User: The target is the YtkA-like domain-containing protein from Herpetosiphon.

Target sequence: MLQAHLEQTPNTLGQHAIIITIQDNGAPLTTPAVQLETTMSHAGMASQMIPMESLGDGRYTANLNIDMLGEWVFIVHVPDPTGATSARQKTLPAFNIQ

Starting nanobody, numbered sequentially along the chain: QVQLVESGGGLVQAGGSLRLSCAASGIGDFILLSAWYRQDPGKQRALVARISDRGNTKYDDSVKGRFTISRDNAKNTVHLQMNSLKPEDTAVYYCNANSRDSVDDYWGQGTQVTVSS

All structures and outcomes here are computed predictions, with nothing measured in a lab. What does changing the binder's aspartate 104 to serine do?

Reply: Asp104, in CDR3, only grazes the target's Lys90. Computed binding goes down. Serine grazes the same lysine, so the cost may lie in removing a negative charge near a positive one.

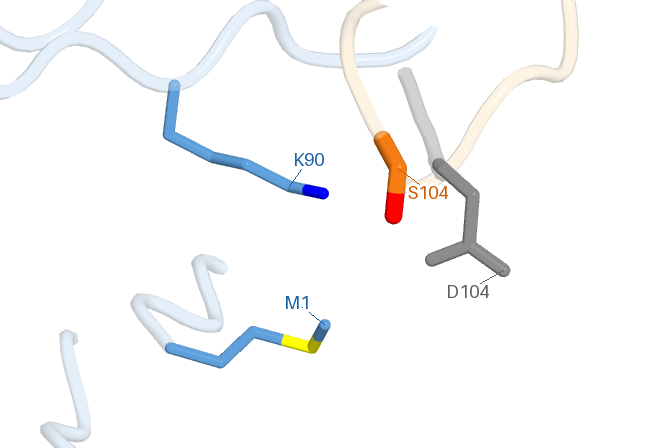
Aspartate 104 (gray) to serine (orange), with target Met1 and Lys90 in blue. Each close-up shows one of several predicted models, with close polar atoms joined by dashes; only those that persist from model to model count as bonds in the text.

User: What about asparagine 56 to tyrosine?

Reply: In CDR2, Asn56 hydrogen-bonds to target Thr39 and the backbone of Met40 and Met45, and rests against His42, Ala43 and Met45. The predicted effect is strongly negative. No reliable pose emerges, perhaps because a ring cannot fit where the small amide bonds.

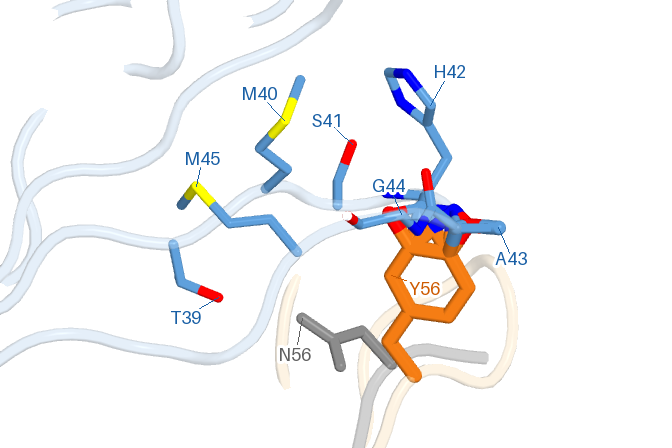
Asparagine 56 to tyrosine, with target Thr39 through Met45.

User: And asparagine 56 to tryptophan?

Reply: This replaces the same amide, bonded to target Thr39, Met40 and Met45. The modelled interaction gets much weaker. Again the binder cannot be placed with confidence, suggesting little tolerance for bulk here.

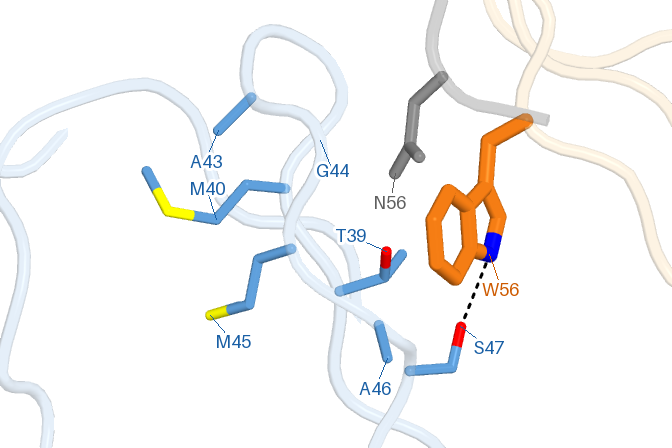
Asparagine 56 to tryptophan, with target Thr39, Met40 and Ala43 through Ser47.

User: How does serine 52 to phenylalanine fare?

Reply: Ser52, in CDR2, lies against target Ser41 and hydrogen-bonds to its backbone. Computed binding goes up, making this the incumbent, the design that edits now build on. The ring contacts target Thr39, Ser41 and Val73, probably burying enough surface to outweigh the lost bond. Elsewhere, binder Leu32 reaches target Ala94, while binder Gln44 and Arg50 gain hydrogen bonds to target Thr85 and Ser47, respectively.

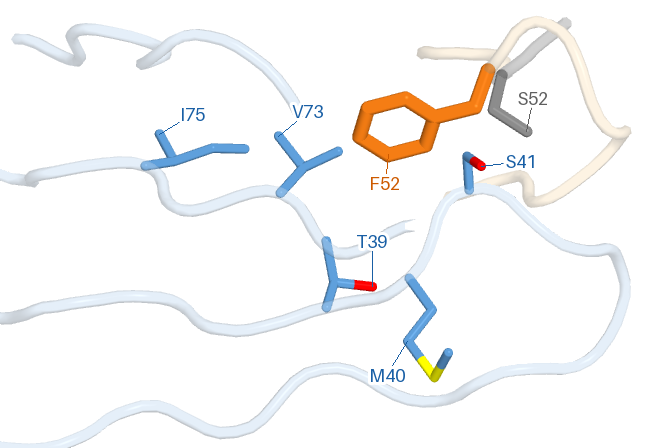
Serine 52 to phenylalanine, with target Thr39, Ser41, Val73 and Ile75.

User: What happens with arginine 54 to glycine?

Reply: Arg54, in CDR2, leans on target Ser41 and His42, hydrogen-bonds to His42 and shares a backbone hydrogen bond with Ala43. The variant is predicted to bind more weakly than the incumbent. Only the backbone bond survives, so the side chain's contacts appear to matter.

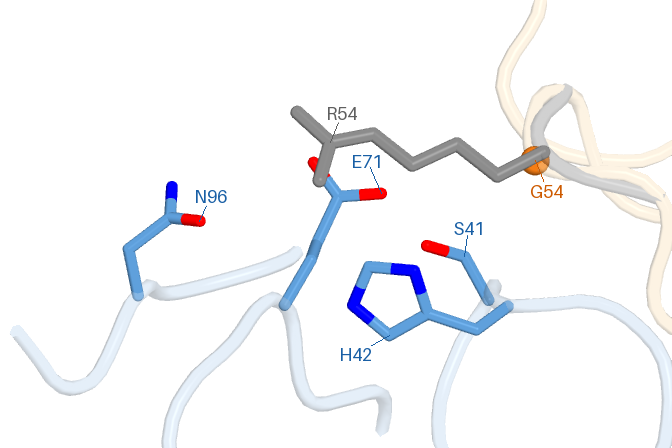
Arginine 54 to glycine, with target Ser41, His42, Glu71 and Asn96.

User: What about arginine 100 to leucine together with serine 102 to arginine?

Reply: Both sit in CDR3, where Arg100 forms a salt bridge with target Glu71 and Ser102 brushes target Pro93. The predicted effect is negative. Leu100 merely skims the target's Glu71, Pro93 and Ala94, and Arg102 its Pro93, although binder Leu33 gains contact with target Thr91. Losing the salt bridge is a plausible cause, but this round cannot separate the substitutions.

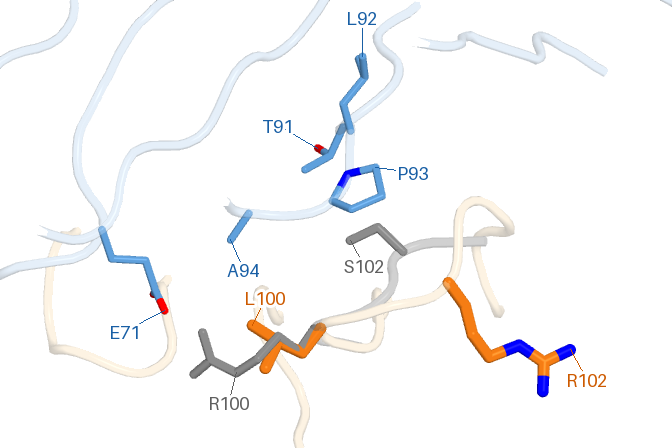
Arginine 100 to leucine and serine 102 to arginine, with target Glu71 and Thr91 through Ala94.

User: And aspartate 104 to glutamate?

Reply: Asp104 has only a glancing contact with target Lys90. Computed binding holds about level, and the incumbent stays. Glutamate makes no lasting contact, yet is tolerated where serine is not, which points to charge as the useful feature.

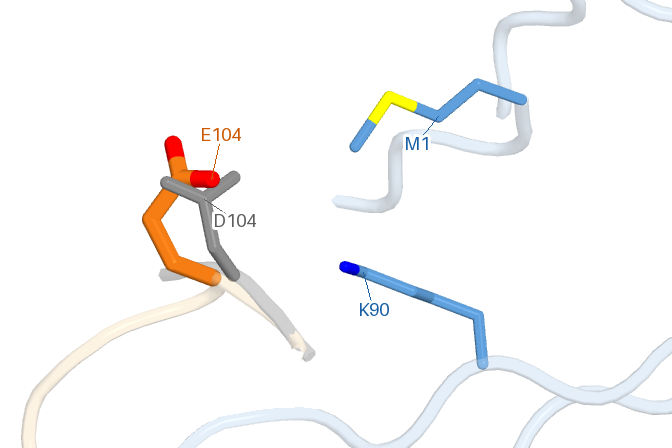
Aspartate 104 to glutamate, with target Met1 and Lys90.

User: What does serine 102 to alanine do?

Reply: Ser102 lightly brushes target Pro93. The predicted effect is neutral, and the substitution is not kept. Alanine has no steady partner on the target, so the serine hydroxyl probably contributes little.

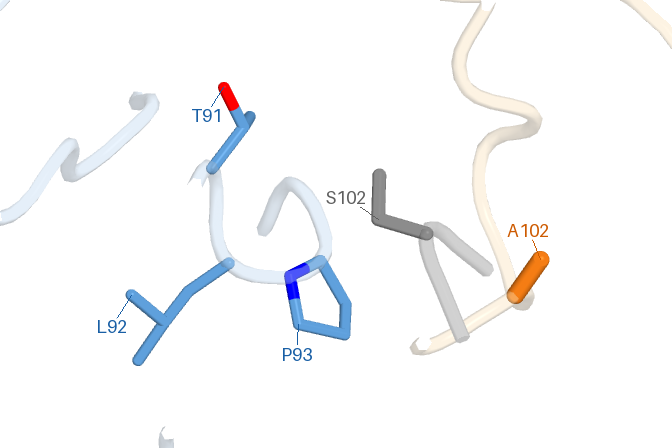
Serine 102 to alanine, with target Thr91, Leu92 and Pro93.

User: How about asparagine 56 to valine with serine 102 to asparagine?

Reply: In the incumbent, Asn56 bonds to target Thr39, Met40 and Met45, and meets Ser41 through packing and a backbone hydrogen bond. Binder Ser102 grazes target Pro93. The modelled interaction gets weaker. Val56 hardly reaches target Ser41 and Ala43, while Asn102 still grazes target Pro93. Binder Leu32 loses its packing on target Val73 and Ala94, as does Arg54 on target Ser41, though Arg100 settles against target Glu71. Valine's side chain cannot hydrogen-bond, making it the likelier cause, but neither substitution is isolated.

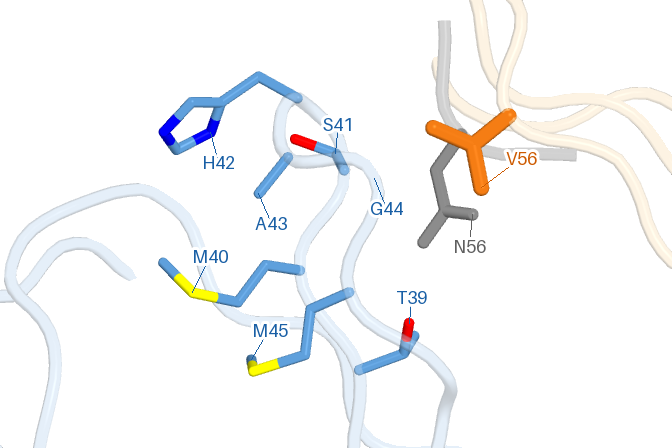
Asparagine 56 to valine, with target Thr39 through Met45.

User: What about aspartate 105 to glutamate?

Reply: Asp105, in CDR3, scarcely reaches target Lys90. This design is predicted to bind more tightly and becomes the incumbent. Glu105 forms a salt bridge with that lysine, presumably because the extra methylene brings its charge within range.

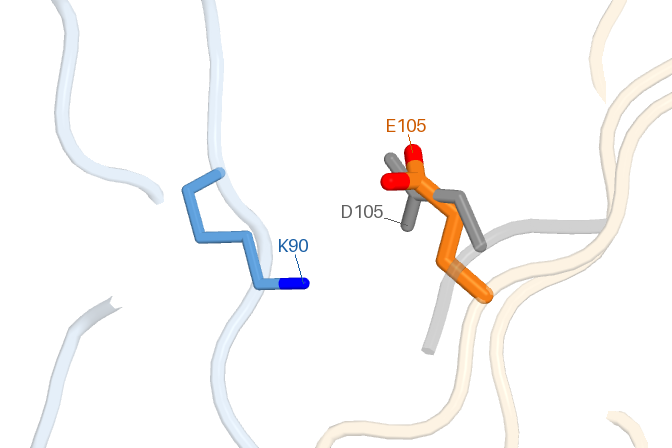
Aspartate 105 to glutamate, with target Lys90.

User: How does arginine 54 to glycine fare on this incumbent?

Reply: Arg54 now lies against target Ser41, His42 and Glu71, with its backbone bonded to Ala43. Computed binding goes down. Glycine again keeps just the backbone bond, so lost packing is the likely reason.

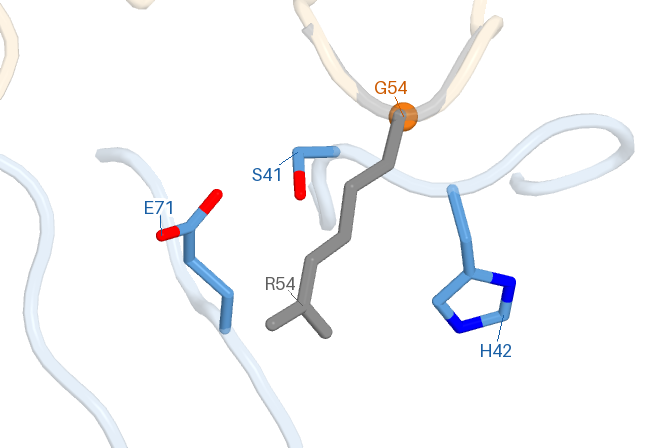
Arginine 54 to glycine, with target Ser41, His42 and Glu71.

User: And glutamate 105 to isoleucine?

Reply: Glu105 holds the salt bridge to target Lys90. The substitution has a negative predicted effect. Uncharged isoleucine only skims the lysine, and the binder's framework residues Lys43 and Gln44 let go of target Thr85. This supports the idea that the charge pair helps anchor the binder.

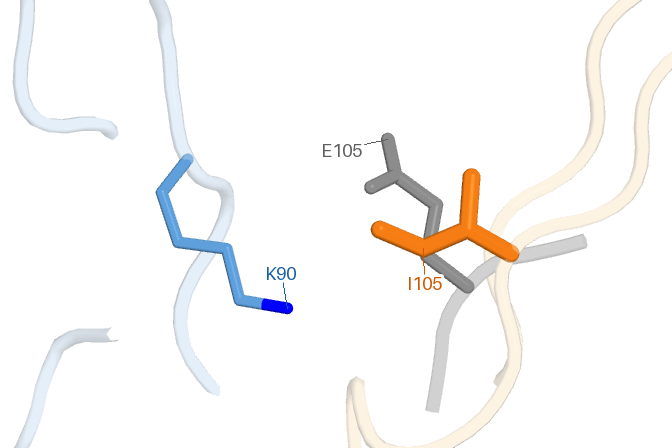
Glutamate 105 to isoleucine, with target Lys90.

User: What about arginine 54 to glycine plus asparagine 98 to alanine?

Reply: Arg54 contacts target Ser41, His42, Ala43 and Glu71, while Asn98, in CDR3, rests on target Thr91. Together the substitutions weaken the modelled interaction. Ala98 retains its contact, but Gly54 keeps only the backbone bond to target Ala43. The glycine is unfavorable alone and could explain the result, leaving alanine's effect unclear.

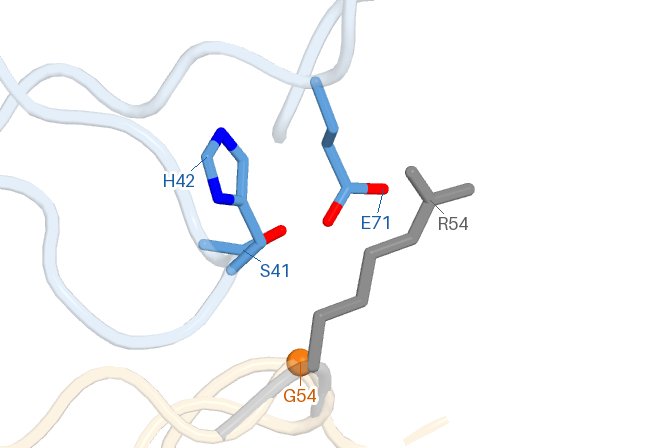
Arginine 54 to glycine, with target Ser41, His42 and Glu71.

User: What comes of phenylalanine 52 to arginine with asparagine 56 to tryptophan?

Reply: Phe52 covers target Thr39, Ser41 and Val73, and Asn56 bonds to target Thr39, Met40, Ser41 and Met45. Computed binding drops sharply, with no dependable pose to inspect. Trp56 alone has a similar effect on the starting design, so the blame cannot be assigned to Arg52.

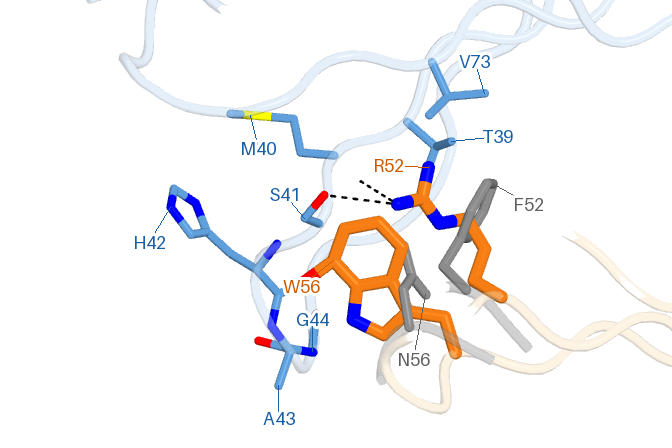
Phenylalanine 52 to arginine and asparagine 56 to tryptophan, with target Thr39 through Gly44 and Val73.

User: And arginine 54 to valine?

Reply: Arg54 sits against target Ser41, His42 and Glu71 and bonds to the backbone of Ala43. The variant is predicted to bind far more weakly. Valine still touches target Ser41 and His42 but loses the Glu71 contact and the backbone bond, which even glycine keeps. Branching close to the backbone may distort the binder's loop.

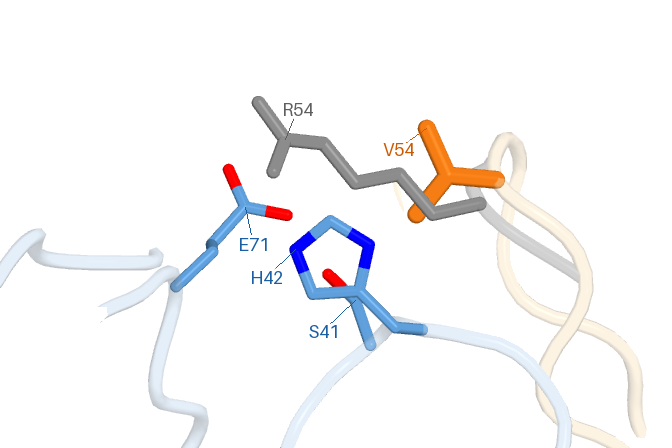
Arginine 54 to valine, with target Ser41, His42 and Glu71.

User: What does glycine 55 to lysine do?

Reply: Gly55, in CDR2, shares a backbone hydrogen bond with target Ser41. The modelled interaction gets weaker. Lysine loses that bond and only brushes target Ser41 and Ala43, possibly because the turn needs a shape that glycine adopts more easily.

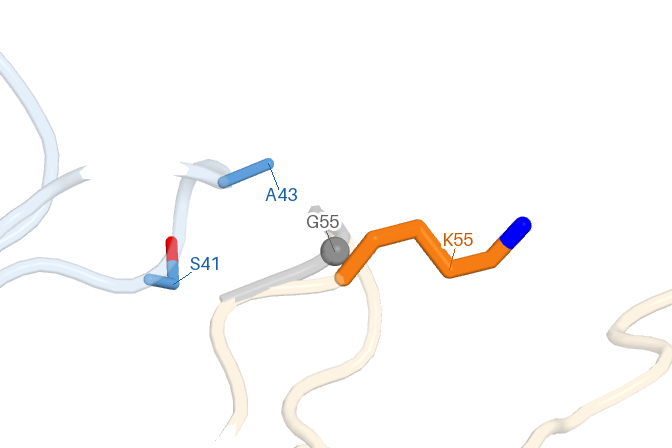
Glycine 55 to lysine, with target Ser41 and Ala43.

User: How about aspartate 53 to histidine with valine 103 to threonine?

Reply: Asp53, in CDR2, sits near target Glu71, which is also negative. Val103, in CDR3, rests on target Pro93 and hydrogen-bonds through its backbone to target Lys90. The predicted effect is positive, and both substitutions join the incumbent. His53 hydrogen-bonds to target Glu71, while Thr103 keeps valine's contacts. Binder Asn56 and Arg100 also gain packing against target Met45 and Ala94, respectively. Replacing repulsion with a hydrogen bond is a plausible explanation, though neither substitution is tested alone.

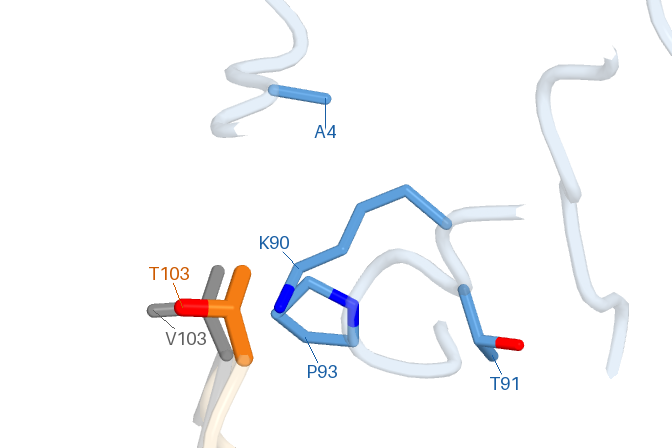
Valine 103 to threonine, with target Ala4, Lys90, Thr91 and Pro93.

User: Which design is best overall?

Reply: The incumbent carrying Phe52, His53, Thr103 and Glu105 is predicted to bind far more tightly than the start, with a confidently modelled interface.

Its sequence: QVQLVESGGGLVQAGGSLRLSCAASGIGDFILLSAWYRQDPGKQRALVARIFHRGNTKYDDSVKGRFTISRDNAKNTVHLQMNSLKPEDTAVYYCNANSRDSTDEYWGQGTQVTVSS

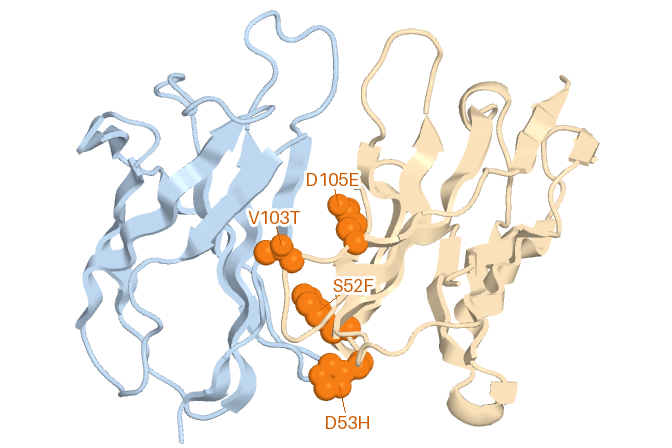
The final complex, with the target pale blue, the binder pale orange and side chains that differ from the start as orange spheres.

User: What does this target want from a binder?

Reply: The predictions favor a CDR2 fitted closely to the target's stretch from Thr39 to Met45. That means an aromatic ring at binder position 52, arginine at 54, glycine at 55 and asparagine's small, hydrogen-bonding amide at 56. Less certainly, they favor a hydrogen-bond donor over an acid at 53.

They also favor complementary charges: Arg100 facing target Glu71, and glutamate at 105, backed by either acid at 104, near target Lys90. Binder Arg50 and Lys58 pair with target Glu37, and binder Leu32 covers target Val73 and Ala94, though no round varies them. Binder position 102 tolerates alanine, and 103 makes the same contacts with valine or threonine.

The predictions argue against bulky rings at 56, glycine or valine at 54, lysine at 55, and removing the charges at 104, 105 and probably 100.